# Single edits to a minibinder against orotate phosphoribosyltransferase

The target was orotate phosphoribosyltransferase from Nitrososphaerota.

Target sequence (possibly one domain of the protein): MFEKMQALIDIVKKKGIVVDDITLSSGEKSEYYYDLKNVSLDPEAIDIIGDLLLEEIVLKYGKVKSVGGLASGAIPLVTAVVLKSSNSVEGINGFFVRKERNPHGLQKIIEGKIIPPVVIVDDVMTTGGSIRLAIEALRQEGFNVEGVFTVLDREENNELRKTFKCFSLLKHSQFKPFIEEHVKRKKKTKIEN

Starting binder sequence: MTKEQQKKVLKRMLGVIKLALYNGEITKEEYDEMVKKAIEMYEAGAKDFTSETLSKEVRKVMR

All structures and binding effects described here were computed, not measured, and experiments might show otherwise.

1. Met62Leu replaced a binder loop methionine that rested against target Leu59. The predicted call was far worse, and the starting design remained the parent sequence. The variant could not be placed reliably on the target, so no new contacts could be assigned. The longer, more flexible methionine may have reached Leu59 more easily.

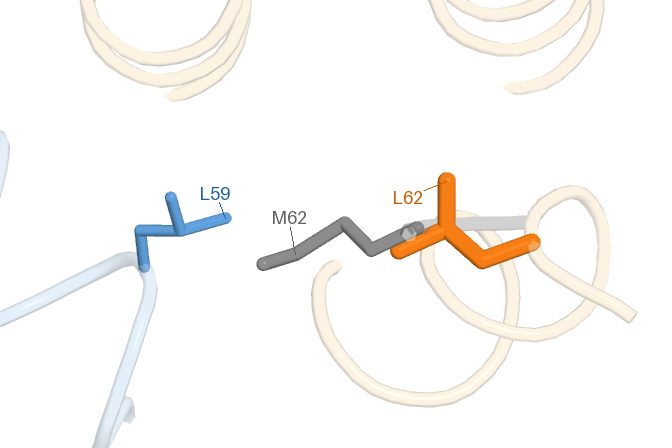
Met62Leu beside target Leu59, with the old side chain in gray, the new one in orange and target residues in blue. Throughout, dashed lines are the polar contacts of just the one model drawn; the description keeps to bonds found in a majority of the models.

2. Lys18Glu reversed the charge of a residue in binder helix 1 that touched target Phe2. Compared with the parent sequence, the edit was predicted to enhance affinity, and it was carried forward. Glu18 lay against target Met1 and hydrogen-bonded to its backbone, suggesting that an acid suited the target's amino terminus better than a base.

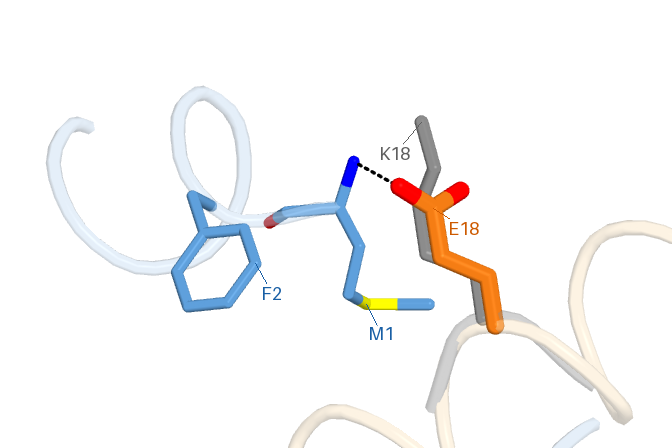
Lys18Glu with target Met1 and Phe2.

3. Met13Gln put an amide in place of a helix 1 methionine that only grazed target Val58. It left the binder's modelled hold looser than that of the parent sequence and was dropped. Gln13 found no stable partner. Hydrogen bonds to target Glu90 appeared elsewhere, but binder Ser55, Val58 and Met62 lost packing against target Val58 or Leu59. Methionine may have helped position helix 3.

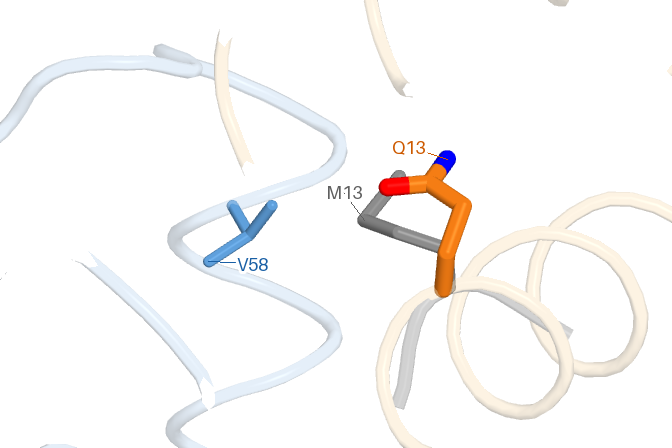
Met13Gln with target Val58.

4. Met41Arg altered a residue in binder helix 2 that had no lasting contact with the target. Predicted engagement intensified, and this variant became the parent sequence. Arg41 also lacked a stable target partner, so direct contacts did not explain the gain. Elsewhere, binder Leu21 settled against target Met1 and Phe2, binder Leu19 and Tyr22 left Met1, and binder Glu18 exchanged its hydrogen bond for packing against Phe2.

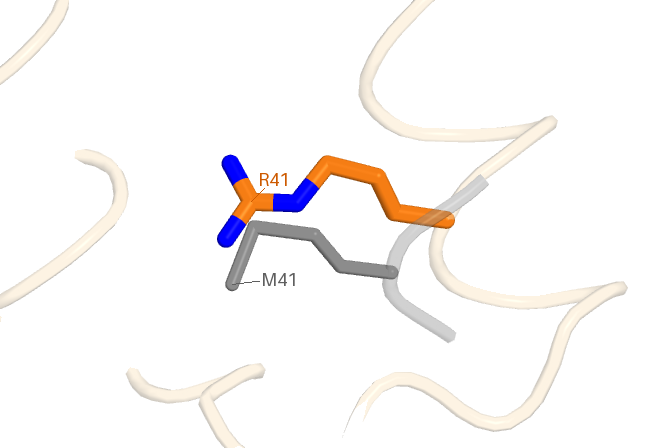
Met41Arg, with no target residue near enough to be drawn.

5. Glu18Asp shortened the binder acid that now lay against target Phe2. The computed call was worse than the parent sequence, and Glu18 was retained. Asp18 touched target Met1 instead, binder Leu21 lost both Met1 and Phe2, and binder Tyr22 lost a hydrogen bond to target Gln174. Negative charge alone was apparently insufficient here.

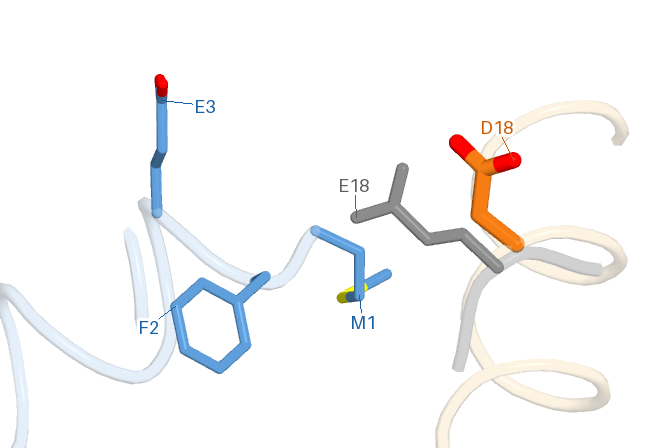
Glu18Asp with target Met1, Phe2 and Glu3.

6. Glu52Arg reversed the charge of a residue in binder helix 3 that leaned on target Lys63. Relative to the parent sequence, it was predicted to reduce affinity and was not kept. Arg52 still touched Lys63 and formed a salt bridge with target Glu90, but binder Val16 and Arg59 lost packing against target Val58 and Lys60, respectively. Placing a positive charge beside Lys63 may have cost more than the bridge returned.

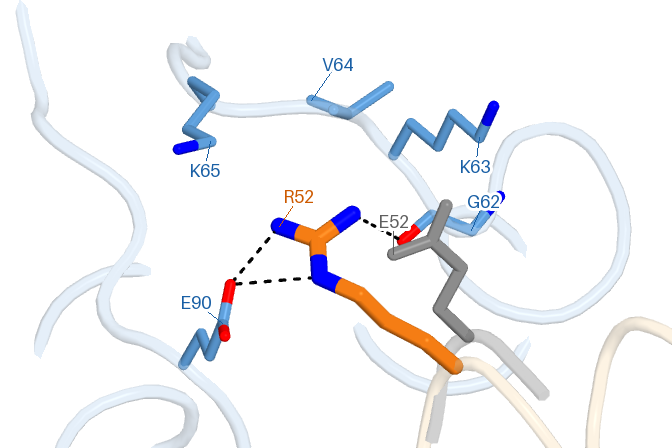
Glu52Arg with target Gly62, Lys63 and Glu90.

7. Glu18Asn substituted a shorter, neutral amide for the binder glutamate on target Phe2. The predicted hold was looser, and the parent sequence stood. Asn18 preserved the Phe2 contact, but binder Leu21 came away from target Met1, and binder Glu25 sat near the like-charged target Glu56. Touching Phe2 thus seemed to be only part of the glutamate's contribution.

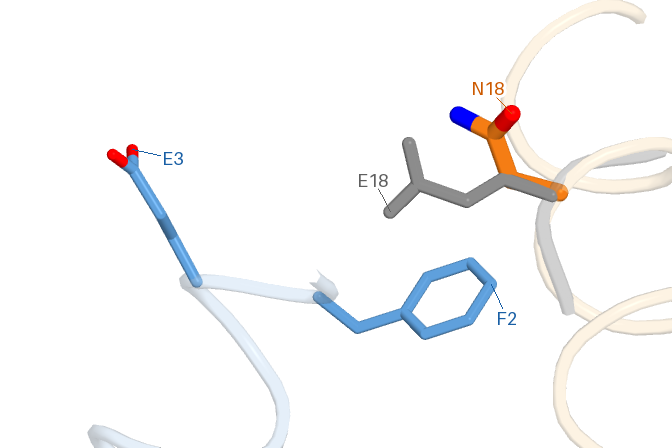
Glu18Asn with target Phe2 and Glu3.

8. Glu18Leu made the same binder position, next to target Phe2, hydrophobic. Modelled engagement waned relative to the parent sequence, and the edit was discarded. Leu18 lay against target Met1, and binder Leu21 and Tyr22 lost the same contacts as with aspartate. Taken together, the variants at this position suggested that both the length and the charge of glutamate mattered.

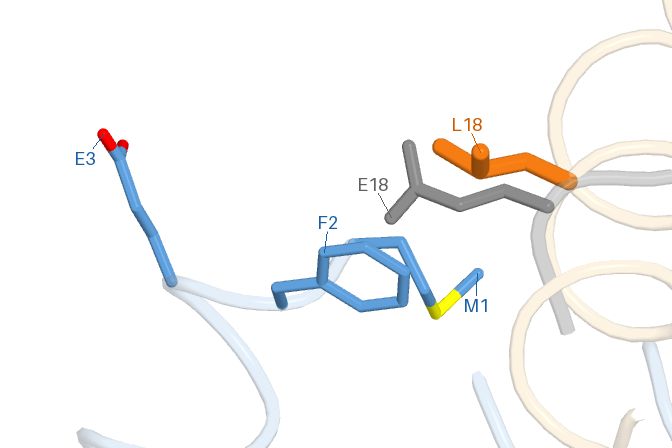
Glu18Leu with target Met1, Phe2 and Glu3.

9. Arg12Gly removed a helix 1 side chain that formed salt bridges with target Asp51 and Glu55 and lay along Leu54 and Glu55. The predicted call was far worse than the parent sequence, and Arg12 stayed. Gly12 made no persistent target contact. The loss of charge pairing and packing was the likely cause, perhaps compounded by glycine's low helix propensity.

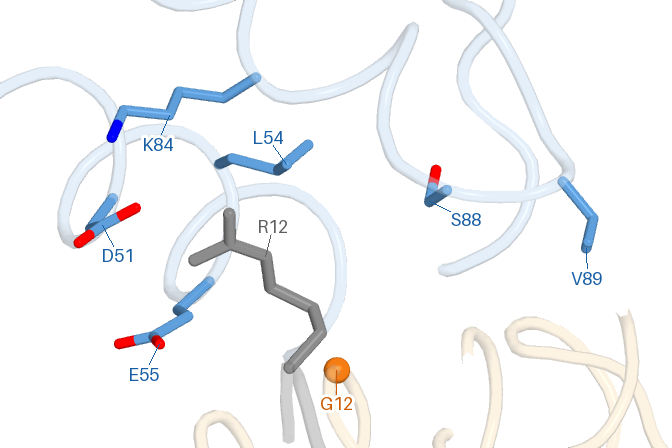
Arg12Gly with target Asp51, Leu54 and Glu55.

10. Glu52Lys placed a lysine where the binder glutamate met target Lys63. Compared with the parent sequence, the variant was predicted to have lower affinity and was set aside. Lys52 touched target Lys63 and Glu90 without forming a salt bridge. As with arginine, a positive charge near Lys63 was a plausible liability.

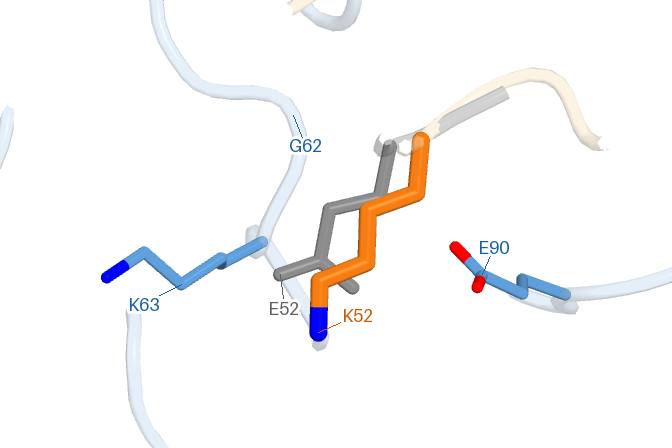
Glu52Lys with target Gly62, Lys63 and Glu90.

11. Asn23Asp changed a helix 1 amide, hydrogen-bonded to target Glu56, into an acid of similar shape. It left the computed hold much looser, and the parent sequence was kept. The hydrogen bond disappeared, and Asp23 sat close to Glu56. Exchanging a hydrogen-bond donor for a carboxylate probably turned attraction into repulsion.

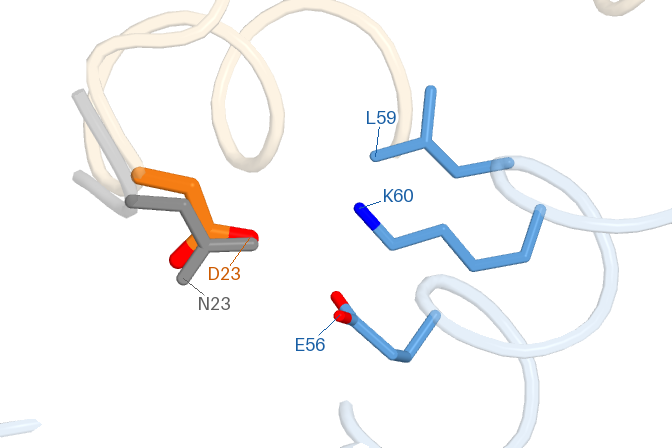
Asn23Asp with target Glu56, Leu59 and Lys60.

12. Arg12Lys exchanged one base for another at the binder position that bridged target Asp51 and Glu55. Predicted engagement waned relative to the parent sequence, and the edit was not adopted. Lys12 still touched target Leu54 but paired with target Glu90 in place of the original acids. The penalty was smaller than with glycine, suggesting that lysine substituted only partly for arginine, whose broad guanidinium group could span both acids.

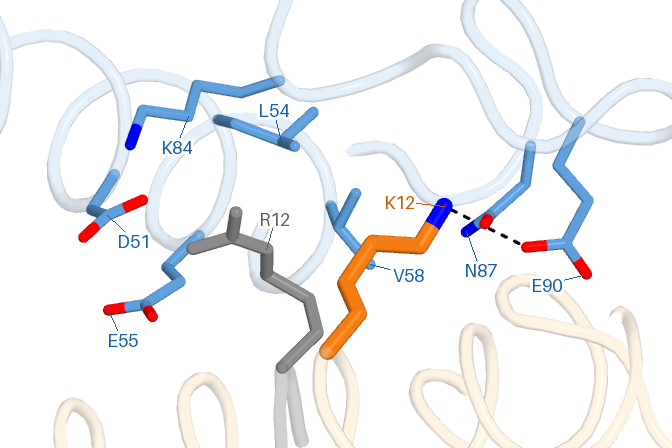
Arg12Lys with target Asp51, Leu54, Glu55 and Glu90.

13. Ala20Asp introduced an acid at a small helix 1 residue nestled against target Leu59. The modelled call was far worse, leaving the parent sequence unchanged. Asp20 formed a salt bridge with target Lys60 but also approached target Glu56. The binder shifted, and its Arg12 lost target Asp51 and Leu54. The site apparently could not accommodate a larger, charged group in the original pose.

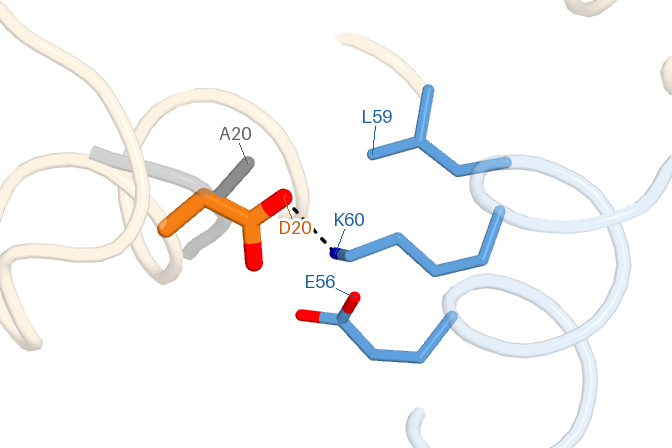
Ala20Asp with target Glu56, Leu59 and Lys60, the old binder overlaid on the new pose.

14. Glu25Ile put a branched hydrophobic residue in place of the binder loop acid that paired with target Lys60. Against the parent sequence, it was predicted to reduce affinity sharply and was rejected. Ile25 only brushed target Leu59 and Lys60, which probably did little to offset the missing salt bridge.

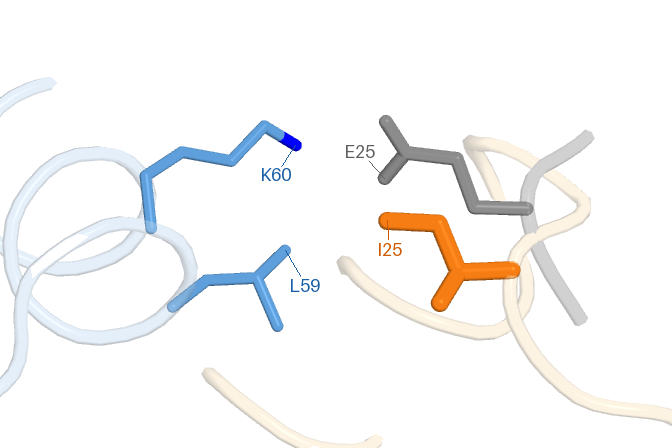
Glu25Ile with target Leu59 and Lys60.

15. Val16His replaced a helix 1 valine seated among target Glu55, Val58 and Leu59. The expected hold was far looser than that of the parent sequence, and valine was retained. His16 touched the same residues, but binder Arg12, a helical turn away, lost its bridge to target Asp51 and its packing against Leu54 and Glu55. The bulkier, more polar ring likely disturbed this neighboring interaction.

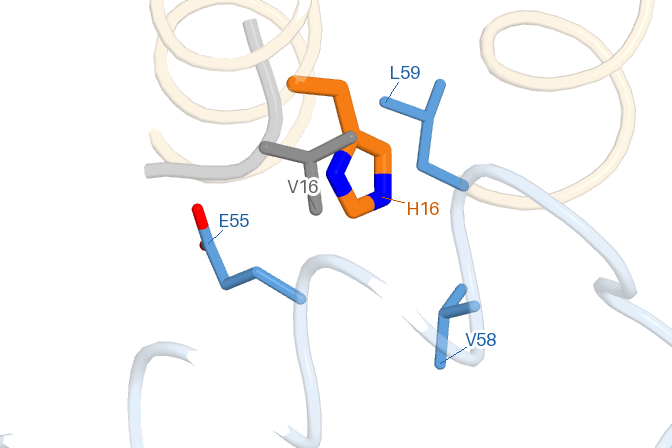
Val16His with target Glu55, Val58 and Leu59.

16. Tyr22Ile replaced a helix 1 aromatic residue that covered target Phe2 and Met5 and hydrogen-bonded to Gln174. Computed engagement waned, and the parent sequence stood. Ile22 touched only target Met1, while binder Glu18 and Leu21 lost their contacts at the target's amino terminus. With neither ring nor hydroxyl, isoleucine presumably could not fill the tyrosine's roles.

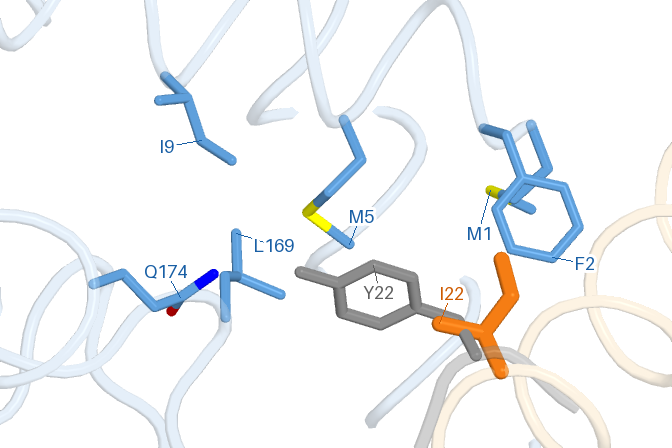
Tyr22Ile with target Met1, Phe2, Met5 and Gln174.

17. Glu25Arg reversed the charge of the binder loop residue salt-bridged to target Lys60. The predicted call was far worse than the parent sequence, and Glu25 stayed. Arg25 placed a positive charge close to Lys60. Because neutral isoleucine also fared far worse, loss of the bridge was the likely common cause, with repulsion a possible addition.

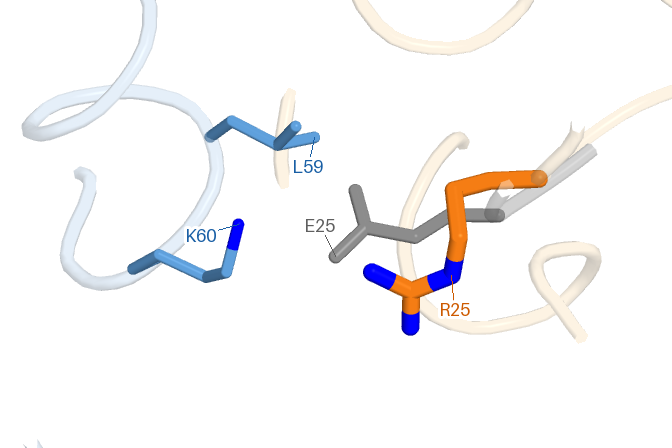
Glu25Arg with target Leu59 and Lys60.

18. Met13Val put a short, branched side chain at the binder position that lightly touched target Val58. Compared with the parent sequence, it was predicted to reduce affinity and was not carried forward. Val13 had no consistent target contact, and binder Glu18 and Leu21 withdrew from target Phe2. Since polar and hydrophobic replacements both fared worse, methionine may have served mainly to support the binder's own shape.

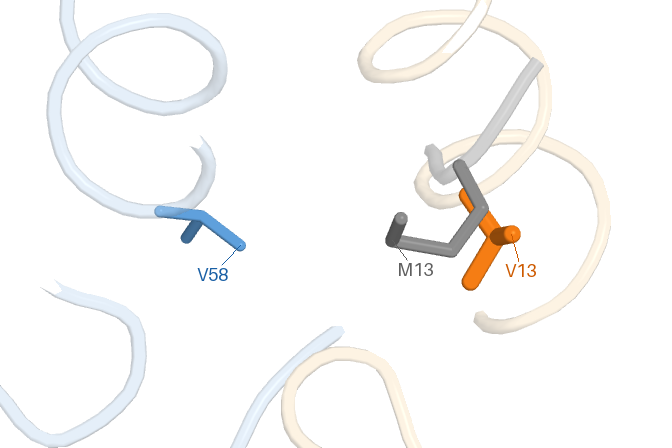
Met13Val with target Val58.

The best design overall was variant 4, which carried Lys18Glu and Met41Arg. It was predicted to bind far better than the starting design, and its interface was modelled with confidence.

Final binder sequence: MTKEQQKKVLKRMLGVIELALYNGEITKEEYDEMVKKAIERYEAGAKDFTSETLSKEVRKVMR

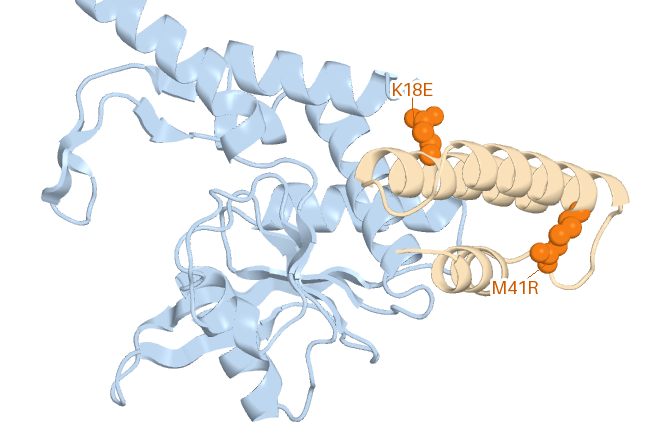
The final complex, with the target in pale blue, the binder in pale orange and the side chains of binder Glu18 and Arg41 as orange spheres.

The predictions favored a binder whose helix 1 presented compact nonpolar residues, Val16 and Ala20, to the patch around target Val58 and Leu59, with matched polar groups on either side. These were binder Arg12 for target Asp51 and Glu55, the hydrogen-bond donor Asn23 for target Glu56, and the loop acid Glu25 for target Lys60. Near the target's amino terminus, glutamate was preferred at binder position 18 and tyrosine at 22. In binder helix 3, Ser55 and Arg59 hydrogen-bonded to the target backbone, although neither was varied. The models also favored methionine at binder positions 13 and 62 and arginine at 41, for reasons the contacts left uncertain. They disfavored an acid at binder position 20 or 23, a bulky polar ring at 16, a base at 52, and the loss of Arg12 or Glu25. New salt bridges from binder positions 12, 20 and 52 did not improve predicted binding when existing contacts were lost in exchange.